Tuning a nanobody against a Variovorax phage baseplate protein

The target is a phage baseplate protein from Variovorax, or possibly one domain of it: MSSLADSDLLHVWETMRRQTLPRRAAALLAVVAPGMTSDQLAGMRLGERERRLLDLHARCFGPRLSCVADCPQCGETFEFELDARALSAGWPDPAEVAQPASIETHDYRVDMHLPTVADSIAASDGHDAAQAYTTLLQRCLVCTTPTGETVAPEALPPALLQEAAARMESADPAAELMISMPCPACDAVLNEPLDLCAFCWAEVEARAPRLLAEVHALASHYGWSEADILAMSRIRRDAYLGMVSS

The starting binder is a nanobody of 123 residues: QVQLVESGGGVVQPGRSLRLSCAASGFTGIITAMGWYRQAPGKQRELVASIYILIIKTNYADSVKGRFTISRDNSKNTMYLQMNSLKPEDTAVYYCARMDIIFGRSSAEHTYWGQGTQVTVSS

Backbone model:
Amino acid sequence: MSSLADSDLLHVWETMRRQTLPRRAAALLAVVAPGMTSDQLAGMRLGERERRLLDLHARCFGPRLSCVADCPQCGETFEFELDARALSAGWPDPAEVAQPASIETHDYRVDMHLPTVADSIAASDGHDAAQAYTTLLQRCLVCTTPTGETVAPEALPPALLQEAAARMESADPAAELMISMPCPACDAVLNEPLDLCAFCWAEVEARAPRLLAEVHALASHYGWSEADILAMSRIRRDAYLGMVSS
Amino acid sequence: QVQLVESGGGVVQPGRSLRLSCAASGFTGIITAMGWYRQAPGKQRELVASIYILIIKTNYADSVKGRFTISRDNSKNTMYLQMNSLKPEDTAVYYCARMDIIFGRSSAEHTYWGQGTQVTVSS
Repeated sequence: MSSLADSDLLHVWETMRRQTLPRRAAALLAVVAPGMTSDQLAGMRLGERERRLLDLHARCFGPRLSCVADCPQCGETFEFELDARALSAGWPDPAEVAQPASIETHDYRVDMHLPTVADSIAASDGHDAAQAYTTLLQRCLVCTTPTGETVAPEALPPALLQEAAARMESADPAAELMISMPCPACDAVLNEPLDLCAFCWAEVEARAPRLLAEVHALASHYGWSEADILAMSRIRRDAYLGMVSS
Repeated sequence: QVQLVESGGGVVQPGRSLRLSCAASGFTGIITAMGWYRQAPGKQRELVASIYILIIKTNYADSVKGRFTISRDNSKNTMYLQMNSLKPEDTAVYYCARMDIIFGRSSAEHTYWGQGTQVTVSS
């Protein structure tokens, strides 16, 4: 996996700013993985996407994930850090990820396909959570009667849908991470999802304006082009920035 | 199988000390917090002390501050509660608890509990 060049970061930032988080994450992965085709990215399972986003963060933004949580009970805001190496060491074995066995009842057969990057993008393009859920069901479940007639997933009994969802979650548990900890102020149990798409994008959002300010300062003072300024090493660019501010 | 096993409880006189241990085994997750809780007869379970791994903090109930010390073995498999200057009101069943980062949304339980160990402070 390549590092993320400053020019590539600015390009992703400006082109993906109004896109959904899954689309932003896919764009970042495409830039840092030059050997991966668009079909390979689209077909990637979500647990693998999360693993690759963790690696991207560690290589491009550092191994520490700086988290902020708000307690819903007492309103306390607190910060904590996760170590990407600790997360990697505890990561579920990707060799154990396989399509779940079909569910068969008296009335239905449900074949399941684990969600992919493409499925996540299609779901996120909806306007609300119910539409996103429906899109995922329709893309990931093939539901038939004993005679082979297709049934819409929405028409299945809710208990059967819950079982199908549970089997898919168990088959690719890295697709969703949850942090559980007691609030340090009131001891209420916090259960928060860890969204690596959001973490990677927050780093892009923080760095892009800083890069533009650096380009502005050096270009306005020395008359250098943006391309030349962005091609400088971090150390040399910092040295010139120090000269301008003094 | 994940397991938390408390030890070190017993009957002691007021003013004496006990050291509780909590041994963790079978865990593959990434720990976020560990703690000691206690439950006296007829009362709600209450937090006594905690170690927050991710924010590098210890916390104590007001009733035990300055008397109790929570600590963790560098090997990370055992947590301790040093209980000094014990009082009759410290009498309770003491429980070890652990929270981890959890993969998957289907997990119904986010806190793991030990079986408990009895501490009785009486003359």

The site centres on target strands carrying Glu79 to Leu82, Leu177 to Cys183, Asp187, Val189 and Asn191. Helices contribute residues such as Leu87, Glu169 and Pro173, while loops add Trp91, Pro92, Glu176, Pro184 and Leu194. All structures and outcomes here are computed predictions, and none has been measured in an experiment.

Residues are numbered sequentially along each chain, without an antibody numbering scheme, and CDR1 to CDR3 are the nanobody's three variable loops. Each design is made from the running best and compared with it. That role first belongs to the starting binder, which cannot be confidently placed on the target.

1. What does Gly104Asn do in the binder's CDR3? Predicted affinity falls, and the substitution is dropped. Neither version has a reliable pose, so contacts cannot explain the result. One possibility is that the loop benefits from glycine's small size and backbone freedom.

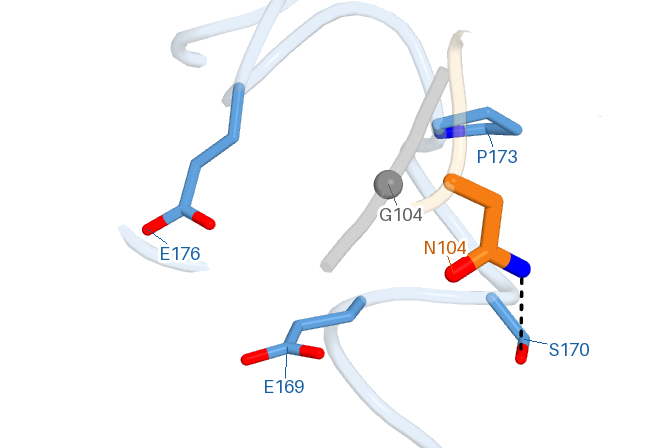
Gly104Asn is shown with the old residue in gray, the new one in orange, and target Glu169, Ser170, Pro173 and Glu176 in blue. These views use one predicted model apiece and draw its polar contacts as dashes; some don't hold up in repeat predictions, and the text doesn't count them.

2. How does Ile101Trp, also in CDR3, fare? It is predicted to be harmful, so isoleucine stays. The binder's placement is uncertain before and after. Both side chains are hydrophobic, which suggests that tryptophan's bulk or flat shape is the difficulty.

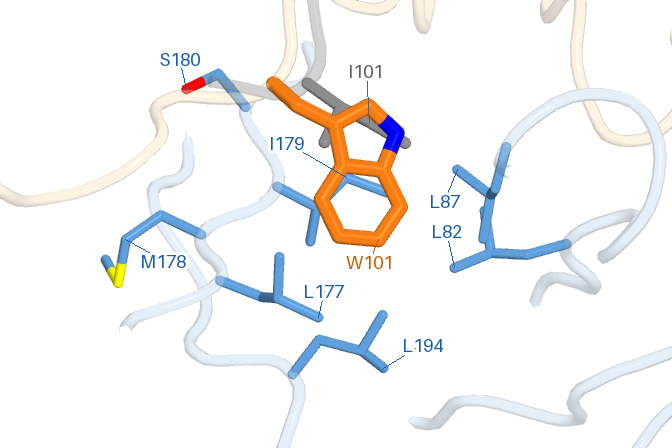
Ile101Trp appears with target residues including Leu82, Leu87, Ile179 and Leu194.

3. What follows from Thr111Ser, near the end of CDR3? Predicted affinity is lower, and threonine is retained. Serine keeps the hydroxyl but gives up a methyl group, and with it some capacity for nonpolar packing. With no dependable pose for either design, that explanation is tentative.

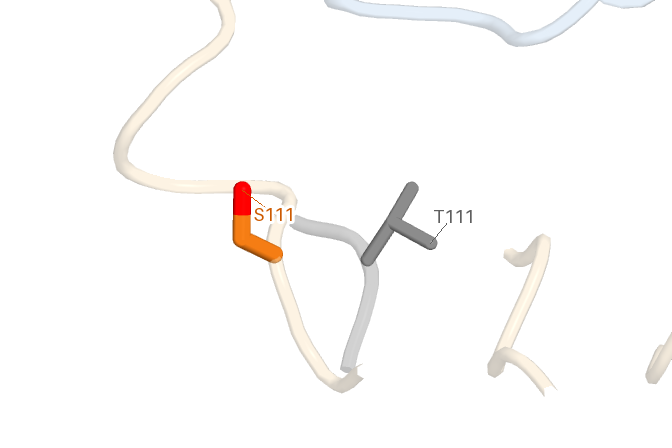
Thr111Ser is shown with the old binder laid onto the new pose and no target residue near enough to draw.

4. What happens when Asp100Asn and Arg105Lys enter CDR3 together? Predicted affinity falls, and neither is kept. The first removes a negative charge, while the second keeps a positive charge on a smaller group. No trustworthy contacts are available to explain the loss, and either substitution could be responsible.

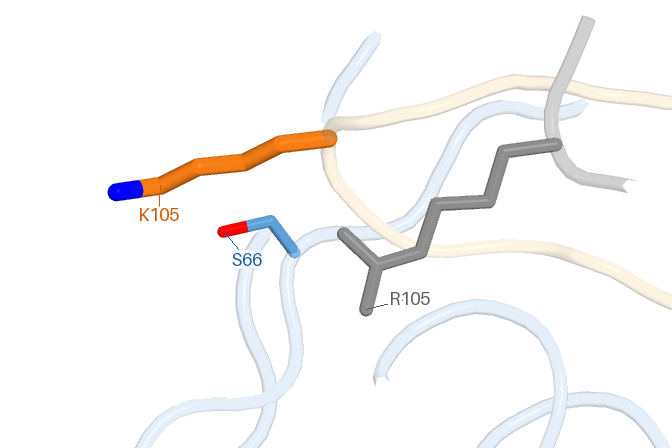
Arg105Lys appears with target Ser66, with the old binder laid onto the new pose.

5. How does the binder respond to Phe103Gln in CDR3? The substitution is predicted to be harmful and is set aside. An aromatic ring gives way to a flexible polar amide. Lost hydrophobic surface may be the cause, although neither design settles into a clear position on the target.

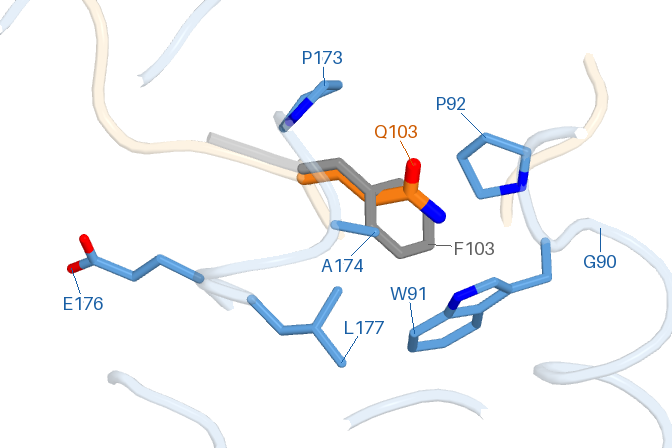
Phe103Gln is drawn with target residues including Trp91, Pro92, Pro173 and Leu177.

6. What about Phe103Thr at the same position? Predicted affinity is again lower than for the running best, so phenylalanine stays. The pose remains unresolved, but two differently shaped polar residues have now lost to the ring, suggesting a preference for a large nonpolar side chain.

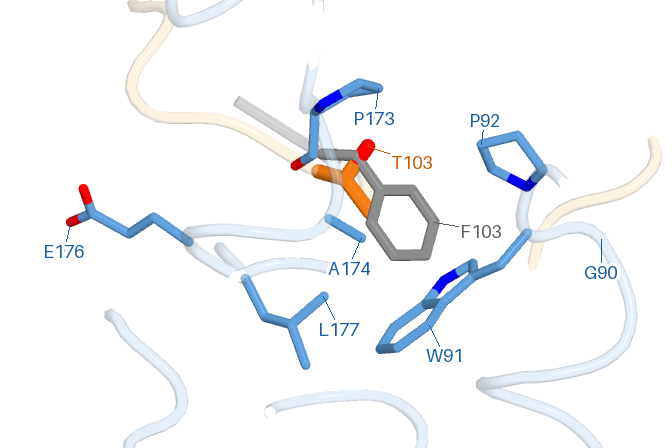
Phe103Thr is drawn with target residues including Gly90, Trp91, Pro92 and Ala174.

7. What comes of pairing Leu54Asn in CDR2 with Gly104Arg in CDR3? The pair is predicted to be harmful and is discarded. One substitution makes a hydrophobic position polar, and the other puts a long, charged side chain where there was none. Either could be costly, and the uncertain poses cannot tell us which.

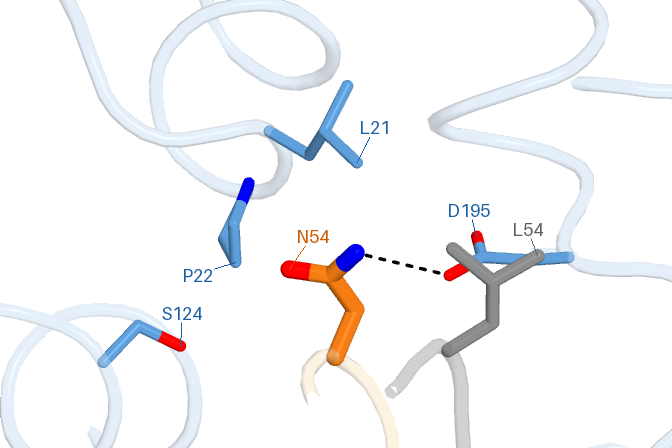
Leu54Asn appears with target Leu21, Pro22, Ser124 and Asp195, with the old binder overlaid on the new pose.

8. How do Leu54Val in CDR2 and Asp100Val in CDR3 perform together? Predicted affinity falls, leaving the running best unchanged. Binder position 54 stays hydrophobic but loses reach, while position 100 trades its charge for a branched nonpolar group. Neither design offers reliable contacts, and the two effects cannot be separated.

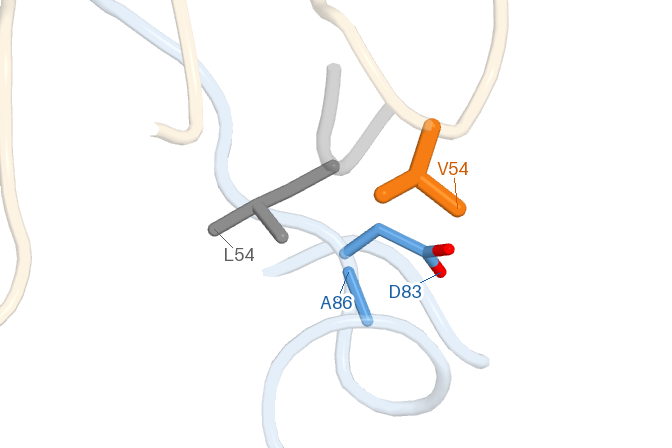
Leu54Val appears with target Asp83 and Ala86, with the old binder overlaid on the new pose.

9. What does Leu54Arg do on its own? Predicted affinity is lower, so the starting binder remains the running best. Placement is still doubtful on both sides of the comparison. A preference for a full-length hydrophobic side chain at this CDR2 position would fit all three replacements, though only arginine is tested alone.

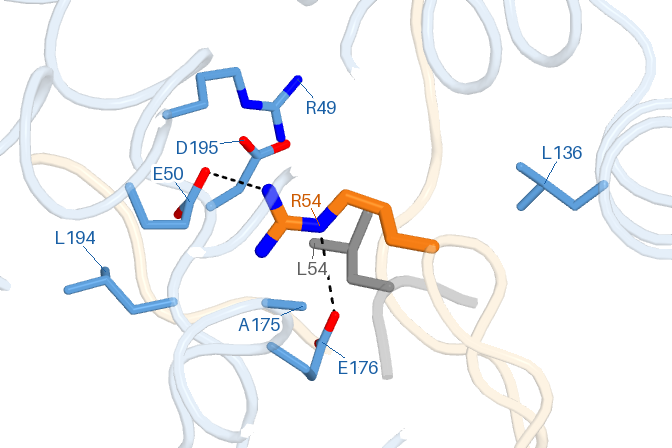
Leu54Arg is shown with target residues including Arg49, Glu50, Glu176 and Asp195, with the old binder laid onto the new pose.

10. What does Tyr52Ile do in CDR2? Predicted affinity rises sharply, and this design becomes the running best. The tyrosine version has no convincing placement, whereas the new binder takes a defined pose with Ile52 resting against target Pro182 and Pro184. Proline rings offer compact nonpolar surfaces. Isoleucine plausibly fits against them where the longer, hydroxyl-tipped tyrosine cannot, allowing the rest of the binder to settle.

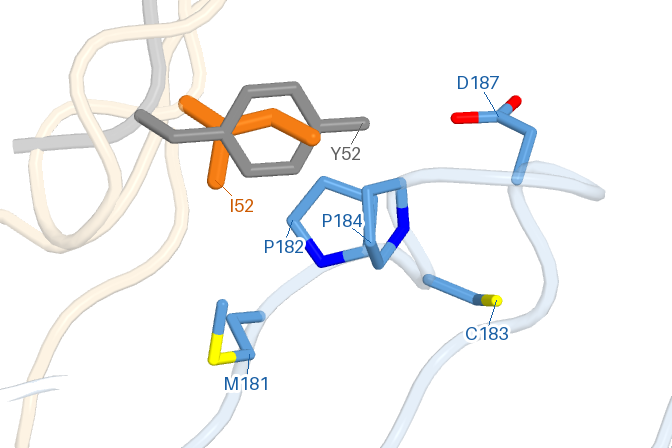
Tyr52Ile is shown with target Met181, Pro182, Cys183, Pro184 and Asp187.

11. What is the effect of Thr32Gly in CDR1 with Asn59Asp in CDR2? Predicted affinity is far lower, and both are rejected. In the running best, binder Thr32 hydrogen-bonds to the backbone of target Ser180, and binder Asn59 just grazes target Pro184. The variant can no longer be placed with confidence. Glycine removes threonine's side chain and may loosen the loop, while aspartate brings negative charge to a site that already has acidic residues. Either or both could account for the loss.

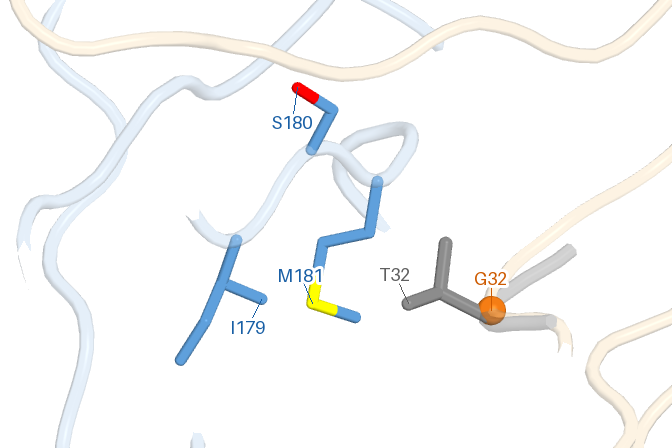
Thr32Gly appears with target Ile179, Ser180 and Met181, with the variant laid onto the earlier design's pose.

12. How does the combination of Lys57Met in CDR2 and Met99Ile in CDR3 fare? It is predicted to be very harmful and is not carried forward. Beforehand, binder Lys57 hydrogen-bonds to the backbone of target Pro184, and binder Met99 lies against target Ser180, Met181, Pro182 and Val189. Afterwards, the pose is unreliable. Methionine lacks lysine's hydrogen-bonding amine, and branched isoleucine may follow the strand surface less well than flexible methionine, but this design isolates neither effect.

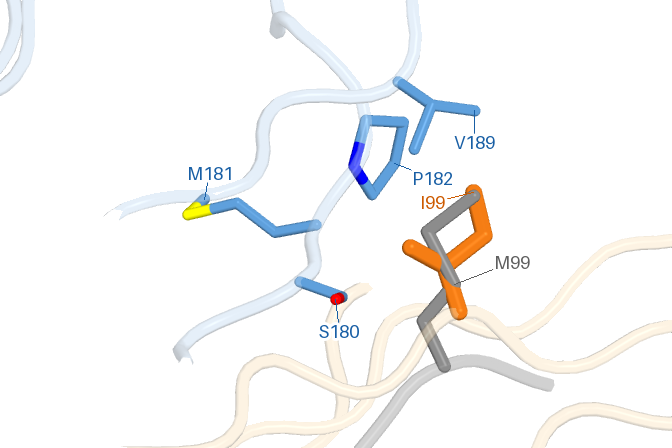
Met99Ile appears with target Ser180, Met181, Pro182 and Val189, with the variant laid onto the earlier design's pose.

13. What happens with Ile56Gly in CDR2 and His110Tyr in CDR3? Predicted affinity falls, so the Tyr52Ile design remains the running best. Binder position 56 makes no lasting target contact in either form. His110 hydrogen-bonds to target Ser180 and Asn191 and sits against the latter, whereas Tyr110 only brushes Ser180. Elsewhere, binder Lys57 gains packing against target Pro184, but binder framework residue Tyr37 loses its hydrogen bond to target Asp187. The larger ring may suit this polar patch poorly, though glycine could also unsettle CDR2.

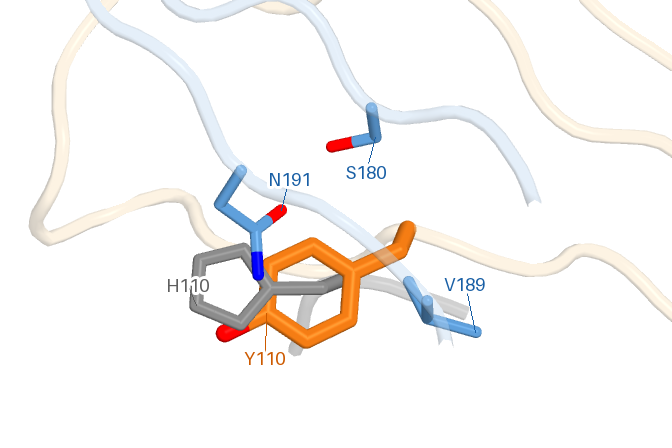
His110Tyr is drawn with target Ser180, Val189 and Asn191.

14. What do Ser106Asn and Thr111Val do together in CDR3? They are predicted to be helpful, and both join the running best. The backbone hydrogen bond from binder Ser106 to target Glu169 disappears, and Asn106 finds no steady partner. Binder Thr111 only skims target Val189, but Val111 packs against it. Binder Thr32 also gains contact with target Ile179, while binder His110 loses its hydrogen bond to target Ser180. Exchanging threonine's hydroxyl for a methyl plausibly suits the nonpolar Val189, although the credit belongs to the pair.

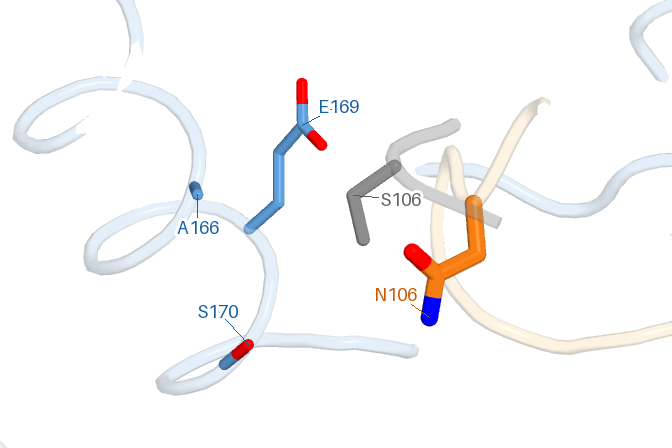
Ser106Asn is drawn with target Ala166, Glu169 and Ser170.

15. How do Ile56Asp in CDR2 and Ile102Val in CDR3 affect the binder? Predicted affinity is higher, and both are kept. Position 56 still has no persistent target contact, and Val102 preserves the backbone-to-backbone hydrogen bond that Ile102 makes with target Met178. Elsewhere, the backbone of binder His110 gains a hydrogen bond to target Ser180. The contacts at the substituted positions do not explain the gain, which may be indirect.

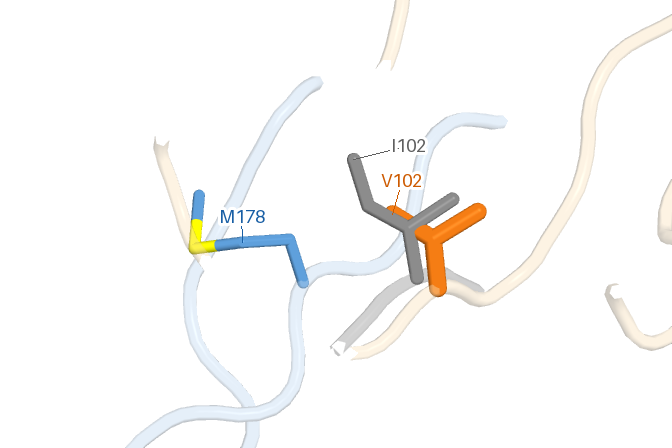
Ile102Val is drawn with target Met178.

This last design is the best overall. It carries Tyr52Ile, Ile56Asp, Ile102Val, Ser106Asn and Thr111Val, with a confidently modelled interface and far higher predicted affinity than the start. Its sequence is: QVQLVESGGGVVQPGRSLRLSCAASGFTGIITAMGWYRQAPGKQRELVASIIILIDKTNYADSVKGRFTISRDNSKNTMYLQMNSLKPEDTAVYYCARMDIVFGRNSAEHVYWGQGTQVTVSS

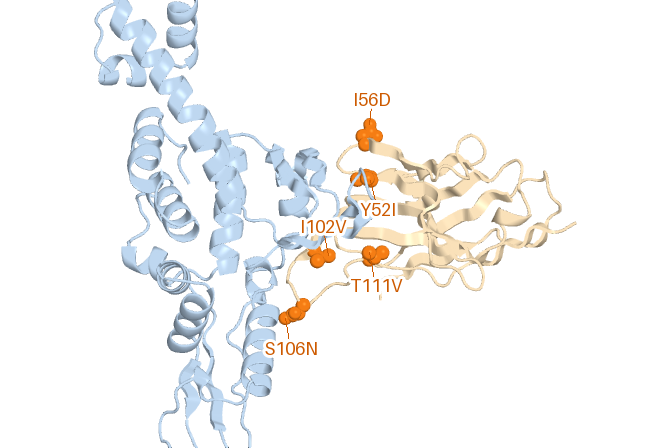
The whole final complex shows the target in pale blue and the binder in pale orange, with side chains that differ from the start as orange spheres.

What does this target want from a binder? The predictions favor well-fitted hydrophobic side chains along its strands, most clearly binder Ile52 against target Pro182 and Pro184. In the final model, binder Leu54 meets target Phe80, Leu82 and Met181, and binder Ile101 meets target Leu82, Leu87, Ile179 and Leu194. The binder's aromatic Phe103 lies among target Trp91, Pro92, Pro173 and Leu177. These nonpolar surroundings may explain the earlier losses at those three positions. Binder Ile30, Ala33, Ile55, Met99 and Val111 extend the packing.

The predictions also favor a CDR3 that pairs backbone to backbone with the target: binder Asp100 with Ser180, Val102 with Met178, and Gly104 with Pro173 and Glu176. Polar residues complete the interface. Binder Thr32 and Lys57 hydrogen-bond to the target's backbone, while Tyr37, Asn106 and His110 bond to target Asp187, Glu169 and Asn191 respectively, although the Asn106 bond is absent when that residue first appears. Binder Arg105 forms a salt bridge with target Glu176.

On the binder, the predictions argue against tyrosine at 52, arginine at 54, tryptophan at 101, polar replacements at 103, asparagine in place of Gly104 and serine at 111. Paired substitutions also suggest caution at Thr32, Lys57, Asn59, Met99 and His110. The favored binder keeps medium-sized aliphatic side chains at 52, 54 and 101, an aromatic ring at 103 and glycine at 104, with its hydrogen-bonding residues in place around them.